Researcher: The target is a bacterial putative pre-16S rRNA nuclease: MRILGLDLGSKTIGVAVSDPLGFTAQGLTTVRRTNKEKDIAEIKKFCDEYDAKVIVIGLPKNMNGTIGPSGEIAMAFGKVIEEELNVEVKFWDERLTTVAAHKAMLEADLSRNKRKKIVDKVASTYILQGYLDMISRK

The starting antibody Fv is: VH: EVQLVESGGGLVQPGGSLRLSCAASGFTLLLYTIHWVRQAPGKGLEWVASINTLFRKTYYADSVKGRFTISADTSKNTAYLQMNSLRAEDTAVYYCARKDILNPDKGADYWGQGTLVTVSS VL: DIQMTQSPSSLSASVGDRVTITCRASQSFSYYLAWYQQKPGKAPKLLIYSATTLQSGVPSRFSGSRSGTDFTLTISSLQPEDFATYYCQQDGGVLWTFGQGTKVEIK

Co-folded model of the target and the binder:
Amino acid sequence: MRILGLDLGSKTIGVAVSDPLGFTAQGLTTVRRTNKEKDIAEIKKFCDEYDAKVIVIGLPKNMNGTIGPSGEIAMAFGKVIEEELNVEVKFWDERLTTVAAHKAMLEADLSRNKRKKIVDKVASTYILQGYLDMISRK
Amino acid sequence: EVQLVESGGGLVQPGGSLRLSCAASGFTLLLYTIHWVRQAPGKGLEWVASINTLFRKTYYADSVKGRFTISADTSKNTAYLQMNSLRAEDTAVYYCARKDILNPDKGADYWGQGTLVTVSS
Amino acid sequence: DIQMTQSPSSLSASVGDRVTITCRASQSFSYYLAWYQQKPGKAPKLLIYSATTLQSGVPSRFSGSRSGTDFTLTISSLQPEDFATYYCQQDGGVLWTFGQGTKVEIK
């Protein structure tokens, strides 16, 4: 049983998966968003492929910790996933993950085009890793 | 061109220390897990340690836990294996290899040439 | 931990023979499996990843298959350059486990 991580963007969904032992997040793919039904179907394919019963979704919060419109959208999407796919959805605070992803890509000295291709994948990897680190401390 | 080059091997007495280096070129270590794998003379491959450089998380085989420390310096694009309290059974050729963090289904496509460590009195 | 057991430990074959090497996992797992070739004095070379996918540049006489916890590397027609030791590997991303190896000798 593996755990998926999702970075919900307006045009794309970054997808990561835990290694089989749950130690580290591994980048999987970027899904191009079309509509709700097709987006959910794509996620279902990954859940079925990896036997995932837990999905971690990045939760954008305002810097003061409150939930804004983007966070409301993420929570609504998570509820649909739980109901449609019969999986447990967990949310992970995104306030520092996008910054960390961009910093990592700058340290890697990647071209602008290469960075655009992988940014969602890296971001989803940071989201999932944060959750994995939290559960491993318990 | 992607390349990994190990260095730092040599002859050392039991109880001694060595530091191995794995210098990478043609790619950034930051997006890869770097693995150390050793091979004793006439024996098979034995996994030793790894570092996920993106999150700086380290993993060790039971046979080396507490004695070996893996690290990476992304500014030098180099991974290291600090080997302390060396034993005769640590005698081997040590290889480094890369594992793509962002493509987990891919195998280890590039390996270094290996560096020989001999632990003998 | 998952143990990877290869069989046979060695074999002798003639050029043109079909060669089969088996790797068994001690339990079911969702890790990726890879096969490597190693010639004396050289680093391992990746042949197969994800149990069945041929690495770029590897001849098509090499193939991999899976049935449950049993994994097979097949060389359909052995060539003189295939004299080597072959290793299966459980690839967990951050943790690796190798089989003990199979030495293929040309008669």

What is the site like?

Modeller: It combines target helices bearing Tyr50 and Tyr126, a strand through Gly27, and a loop around Leu21. Residues are numbered sequentially along each chain, not by an antibody scheme. All structures and changes in binding here are predictions, not measurements. The starting Fv has no reliable placement on the target.

Researcher: What does alanine in place of VH Leu54, in CDR-H2, do?

Modeller: It is inferior to the start by the score. Neither version settles into a trustworthy pose, so contacts cannot say why.

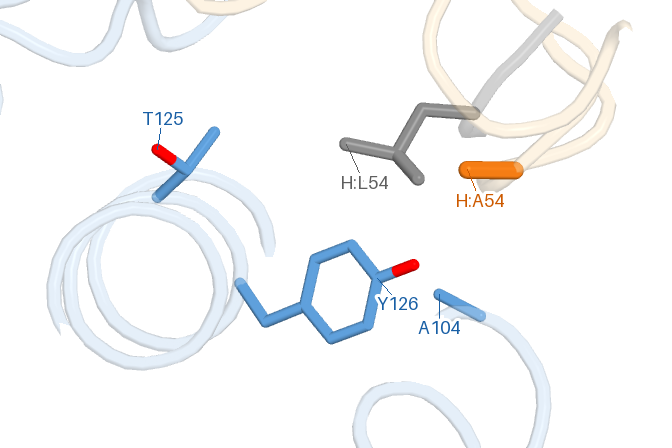
Alanine in place of VH Leu54 near target Ala104, Thr125 and Tyr126, with the old side chain gray, the new orange and target residues blue. Here and below, any dashes link polar atoms that lie close in one sampled model; the discussion ignores those that don't recur across predictions.

Researcher: And phenylalanine in place of VH Leu30, in CDR-H1, with leucine in place of VL Tyr32, in CDR-L1?

Modeller: By the score, this pair is inferior too. The placement remains uncertain, and the two effects cannot be separated.

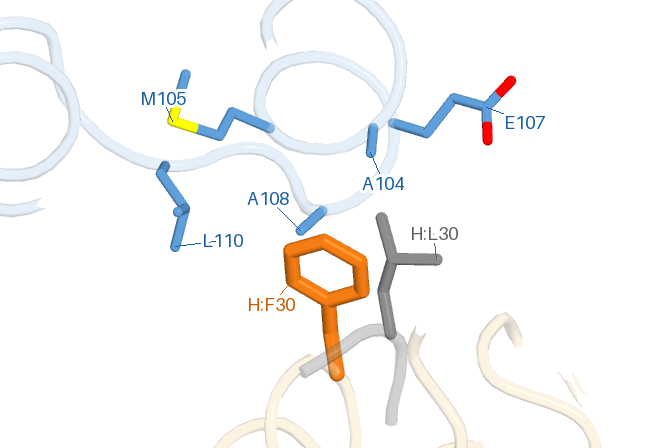
Phenylalanine in place of VH Leu30, near target Ala104, Glu107 and Ala108.

Researcher: How about histidine in place of VH Phe55, in CDR-H2?

Modeller: That is superior by the score and becomes the running best. A credible pose appears, with His55 hydrogen-bonding to target Thr125 and resting against Thr125, Tyr126 and Gln129. Histidine keeps a flat ring but adds polar nitrogens, which probably suits this partly polar helix face.

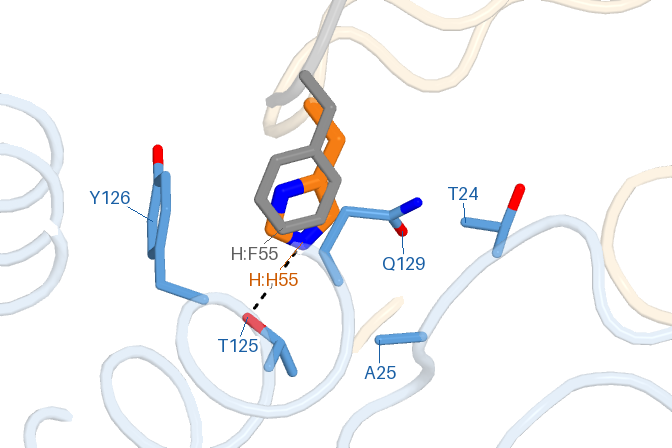
Histidine in place of VH Phe55, beside target Thr125, Tyr126 and Gln129.

Researcher: Building on that, what about leucine in place of VH Asn103, in CDR-H3?

Modeller: The score makes it far inferior. Asn103 hydrogen-bonds to target Lys121, which a leucine side chain cannot do, and the pose becomes unreliable. The lost bond may be the cause.

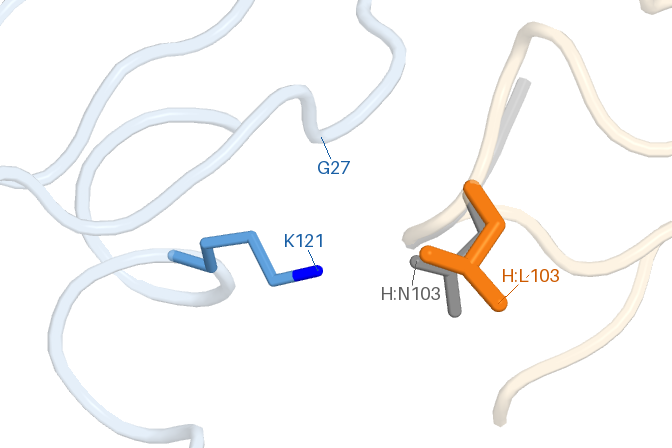
Leucine in place of VH Asn103, near target Gly27 and Lys121.

Researcher: What follows from arginine in place of VL Leu95, in CDR-L3?

Modeller: It is about level by the score, so Leu95 stays. Leucine lies against target Leu21 and Phe23, whereas arginine only grazes Leu21. VL Val94 picks up Phe23, perhaps compensating.

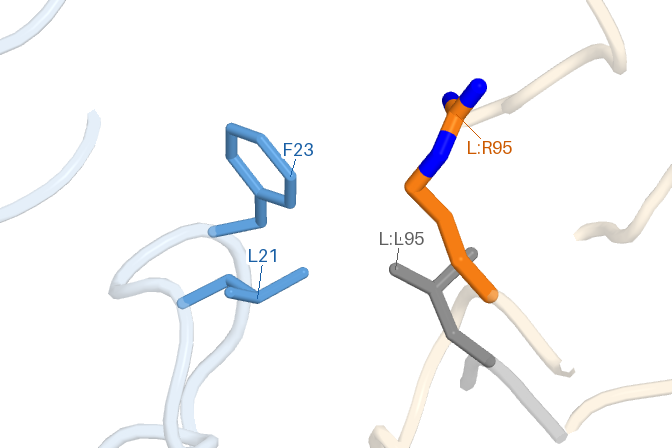
Arginine in place of VL Leu95, by target Leu21 and Phe23.

Researcher: Suppose a step puts tryptophan in place of VH Leu31 and threonine in place of VL Ser30, each in its chain's first CDR?

Modeller: The result is inferior by the score. Beforehand, Leu31 just brushes target Leu110 and Ile118, while Ser30 hydrogen-bonds to target Arg2 through backbone and side chain. Afterwards there is no dependable pose. Tryptophan's bulk or threonine's branching could be responsible.

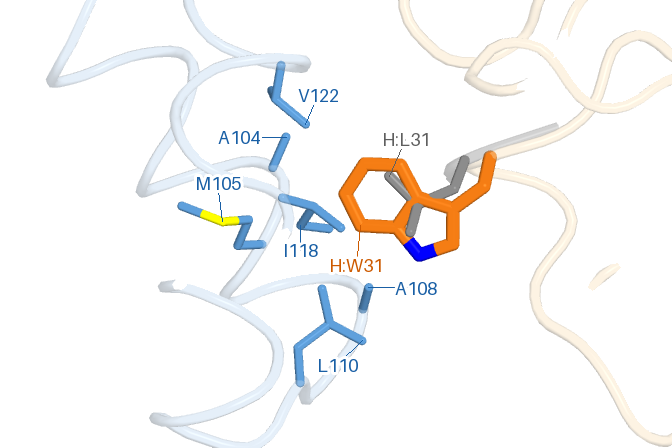
Tryptophan in place of VH Leu31, near target Ala108, Leu110 and Ile118.

Researcher: And isoleucine in place of VL Leu95?

Modeller: Inferior to the running best, by the score. Isoleucine keeps target Leu21 but loses Phe23. Unlike with arginine, Val94 gains nothing, which may explain why the more conservative change costs more.

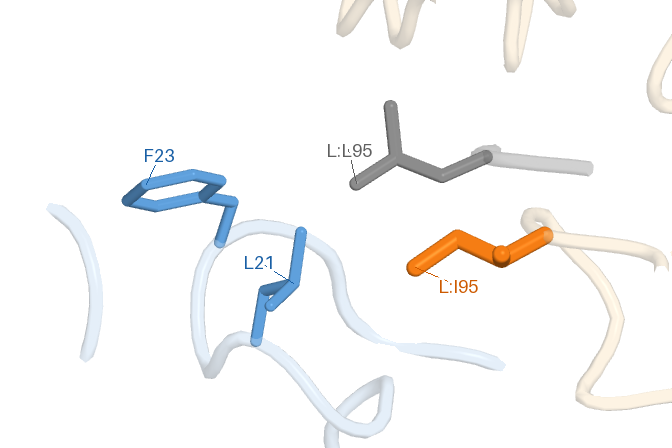
Isoleucine in place of VL Leu95, by target Leu21 and Phe23.

Researcher: What happens with leucine in place of VL Gly92, also in CDR-L3?

Modeller: This design is far superior by the score and takes over as the running best. Glycine hardly reaches target Asp19, Pro20 and Gln26, while leucine nestles against Pro20 and Leu21, plausibly covering exposed nonpolar surface. VH Lys57 also gains contact with target Thr24, and VL Val94 with Phe23, though VL Tyr31 leaves Pro20.

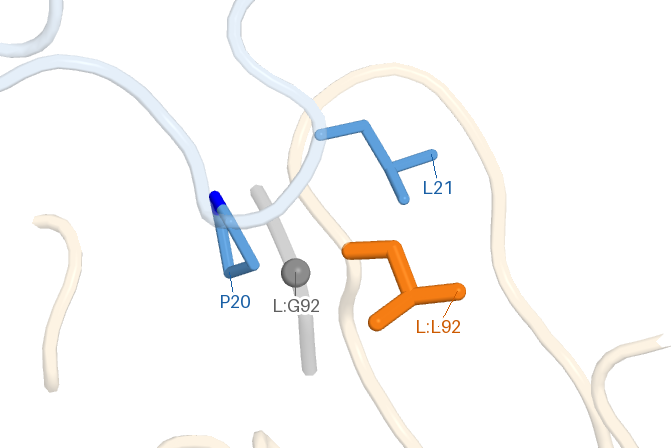
Leucine in place of VL Gly92, against target Pro20 and Leu21.

Researcher: How do leucine in place of VH Tyr59, in CDR-H2, and asparagine in place of VH Leu102, in CDR-H3, fare?

Modeller: Together they are roughly even by the score, and neither is kept. Either residue at 59 touches target Phe23. Leu102 sits against target Ile118, Lys121 and Val122, with a backbone hydrogen bond to Lys121; asparagine trades all that for contact with Gly27. VH Leu30 also loses target Ala108. New contacts from VH Leu54 to Val122 and VH Lys57 to Phe23 may offset the losses.

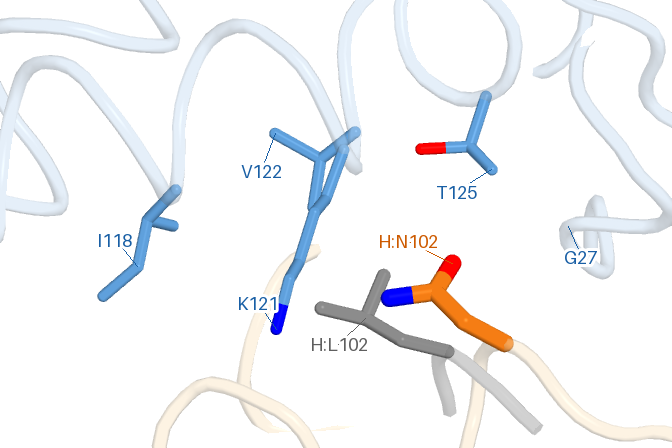
Asparagine in place of VH Leu102, near target Gly27, Ile118, Lys121 and Val122.

Researcher: What about glutamine in place of both VH Ile101, in CDR-H3, and VL Gly93, in CDR-L3?

Modeller: By the score, that step is far inferior. Position 101 keeps its backbone-to-backbone hydrogen bond with target Gly27. Gln93 packs against and hydrogen-bonds to target Gln26, which glycine scarcely touches. But the neighbours rearrange: VH Tyr59 replaces Lys57 on target Thr24, VL Val94 loses Phe23, and VL Leu95 moves from Leu21 to Phe23. That reshuffling may outweigh the added bond.

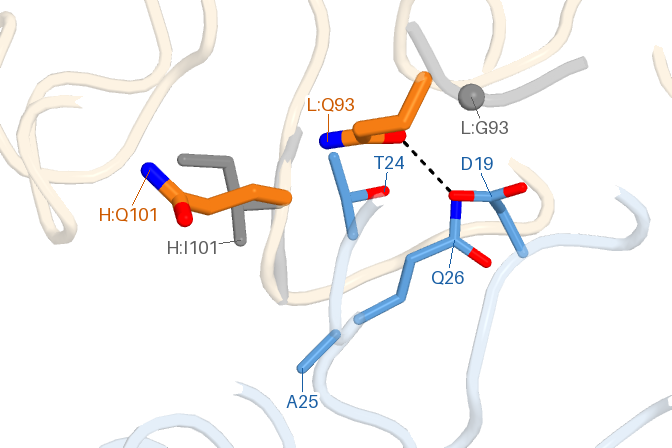
Glutamine in place of VL Gly93 and VH Ile101, near target Thr24, Ala25 and Gln26.

Researcher: And glutamine in place of VH His55, with asparagine in place of VL Leu95?

Modeller: They come out far inferior by the score. No reliable pose remains to preserve His55's hold on target Thr125, Tyr126 and Gln129, or Leu95's on Leu21. Losing the ring, the nonpolar side chain or both could explain it.

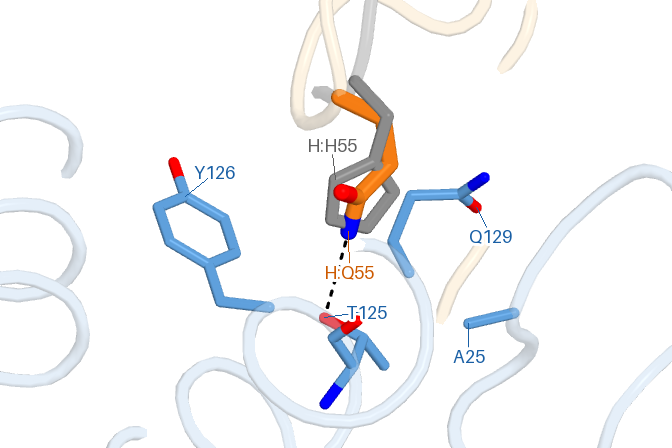
Glutamine in place of VH His55, near target Thr125, Tyr126 and Gln129.

Researcher: What of methionine in place of VH Leu31, with tyrosine in place of VH Ile101?

Modeller: The pair is far inferior by the score. Methionine reaches target Ala108, where leucine skims Leu110 and Ile118. Tyr101 retains the Gly27 bond, and VH Tyr59 gains a hydrogen bond to the backbone of target Phe23. However, VH Leu54 loses its backbone bond to target Tyr126, and VH Leu102 loses Ile118. Either new side chain might unsettle these loops.

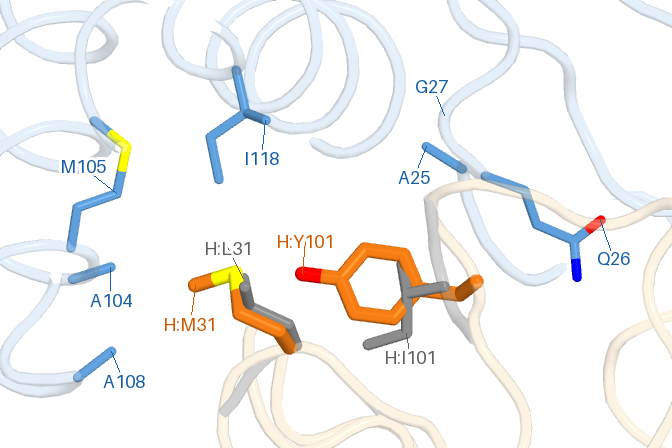
Tyrosine in place of VH Ile101 and methionine in place of VH Leu31, near target Gly27 and Ala108.

Researcher: How does arginine in place of VH Leu102 do, alongside leucine in place of VL Val94?

Modeller: Far inferior, by the score. Arginine gives up leucine's contacts with target Ile118, Lys121 and Val122 and brings positive charge close to Lys121. Leu94 keeps valine's contact with target Thr24 but not Phe23. Since neutral asparagine at 102 is tolerated in its pairing, repulsion is a reasonable suspect, though this step does not isolate it.

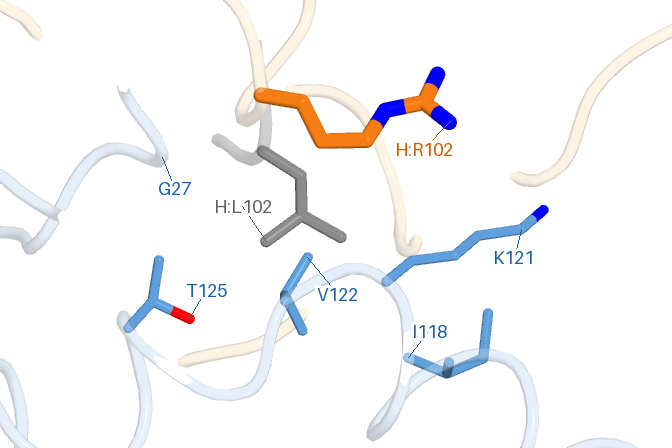
Arginine in place of VH Leu102, near target Ile118, Lys121 and Val122.

Researcher: And arginine in place of VH Asp105, in CDR-H3, with histidine in place of VL Tyr31, in CDR-L1?

Modeller: By the score this is superior, and both changes join the running best. Neither old residue has a lasting target contact. Arg105 forms a salt bridge with target Glu49 and a hydrogen bond to Tyr50. His31 bonds to the Glu49 backbone and leans on Tyr50, while VL Tyr32 gains a hydrogen bond to target Gln26. Complementing this acidic, aromatic patch probably helps, but neither change can take sole credit.

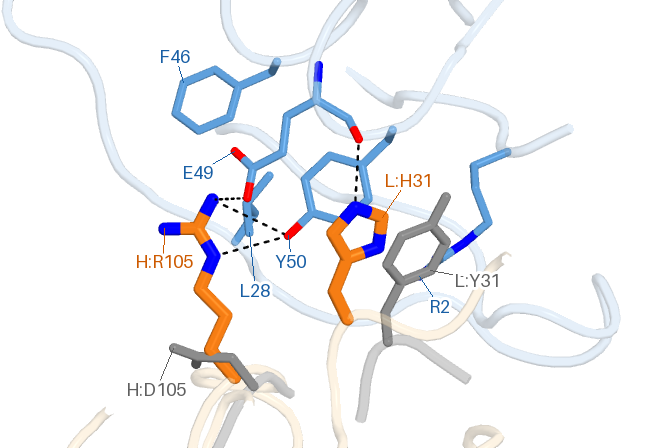
Histidine in place of VL Tyr31 and arginine in place of VH Asp105, by target Glu49 and Tyr50.

Researcher: Which design is best overall?

Modeller: The one carrying VH His55 and Arg105 with VL His31 and Leu92, far superior to the start by the score and with a confidently predicted interface: VH: EVQLVESGGGLVQPGGSLRLSCAASGFTLLLYTIHWVRQAPGKGLEWVASINTLHRKTYYADSVKGRFTISADTSKNTAYLQMNSLRAEDTAVYYCARKDILNPRKGADYWGQGTLVTVSS VL: DIQMTQSPSSLSASVGDRVTITCRASQSFSHYLAWYQQKPGKAPKLLIYSATTLQSGVPSRFSGSRSGTDFTLTISSLQPEDFATYYCQQDLGVLWTFGQGTKVEIK

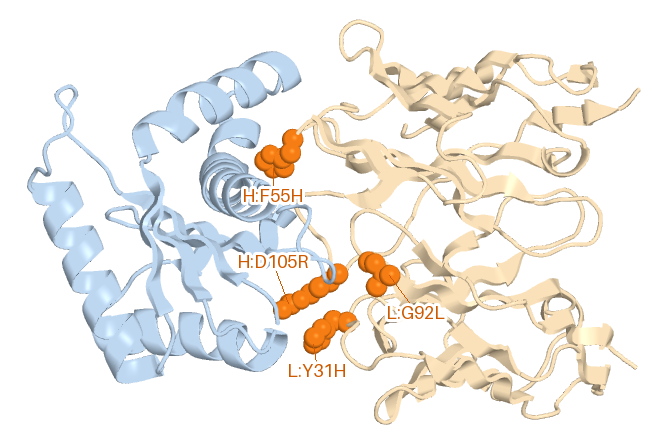
The final complex, with the target pale blue, the binder pale orange and side chains that differ from the start as orange spheres.

Researcher: So what does this target want from a binder?

Modeller: The predictions favor a ring that can hydrogen-bond at VH 55, facing target Thr125, and leucine at VL 92 on target Pro20 and Leu21, flanked by nonpolar VL Val94 and Leu95. They favor positive charge at VH 105 together with histidine at VL 31, facing target Glu49 and Tyr50.

In support, VH Leu30, Leu54 and Leu102 rest on the target's helices, VH Ile101 bonds through its backbone to target Gly27, and VH Lys57 forms a salt bridge with target Asp133. VH Asn103 is worth keeping, although its Lys121 bond is not evident in the final model.

The predictions disfavor alanine at VH 54, leucine at VH 103 and isoleucine at VL 95. Less certainly, since the evidence comes from paired changes, they argue against replacing VH Leu31 or Ile101, enlarging VL Gly93, or putting positive charge beside target Lys121.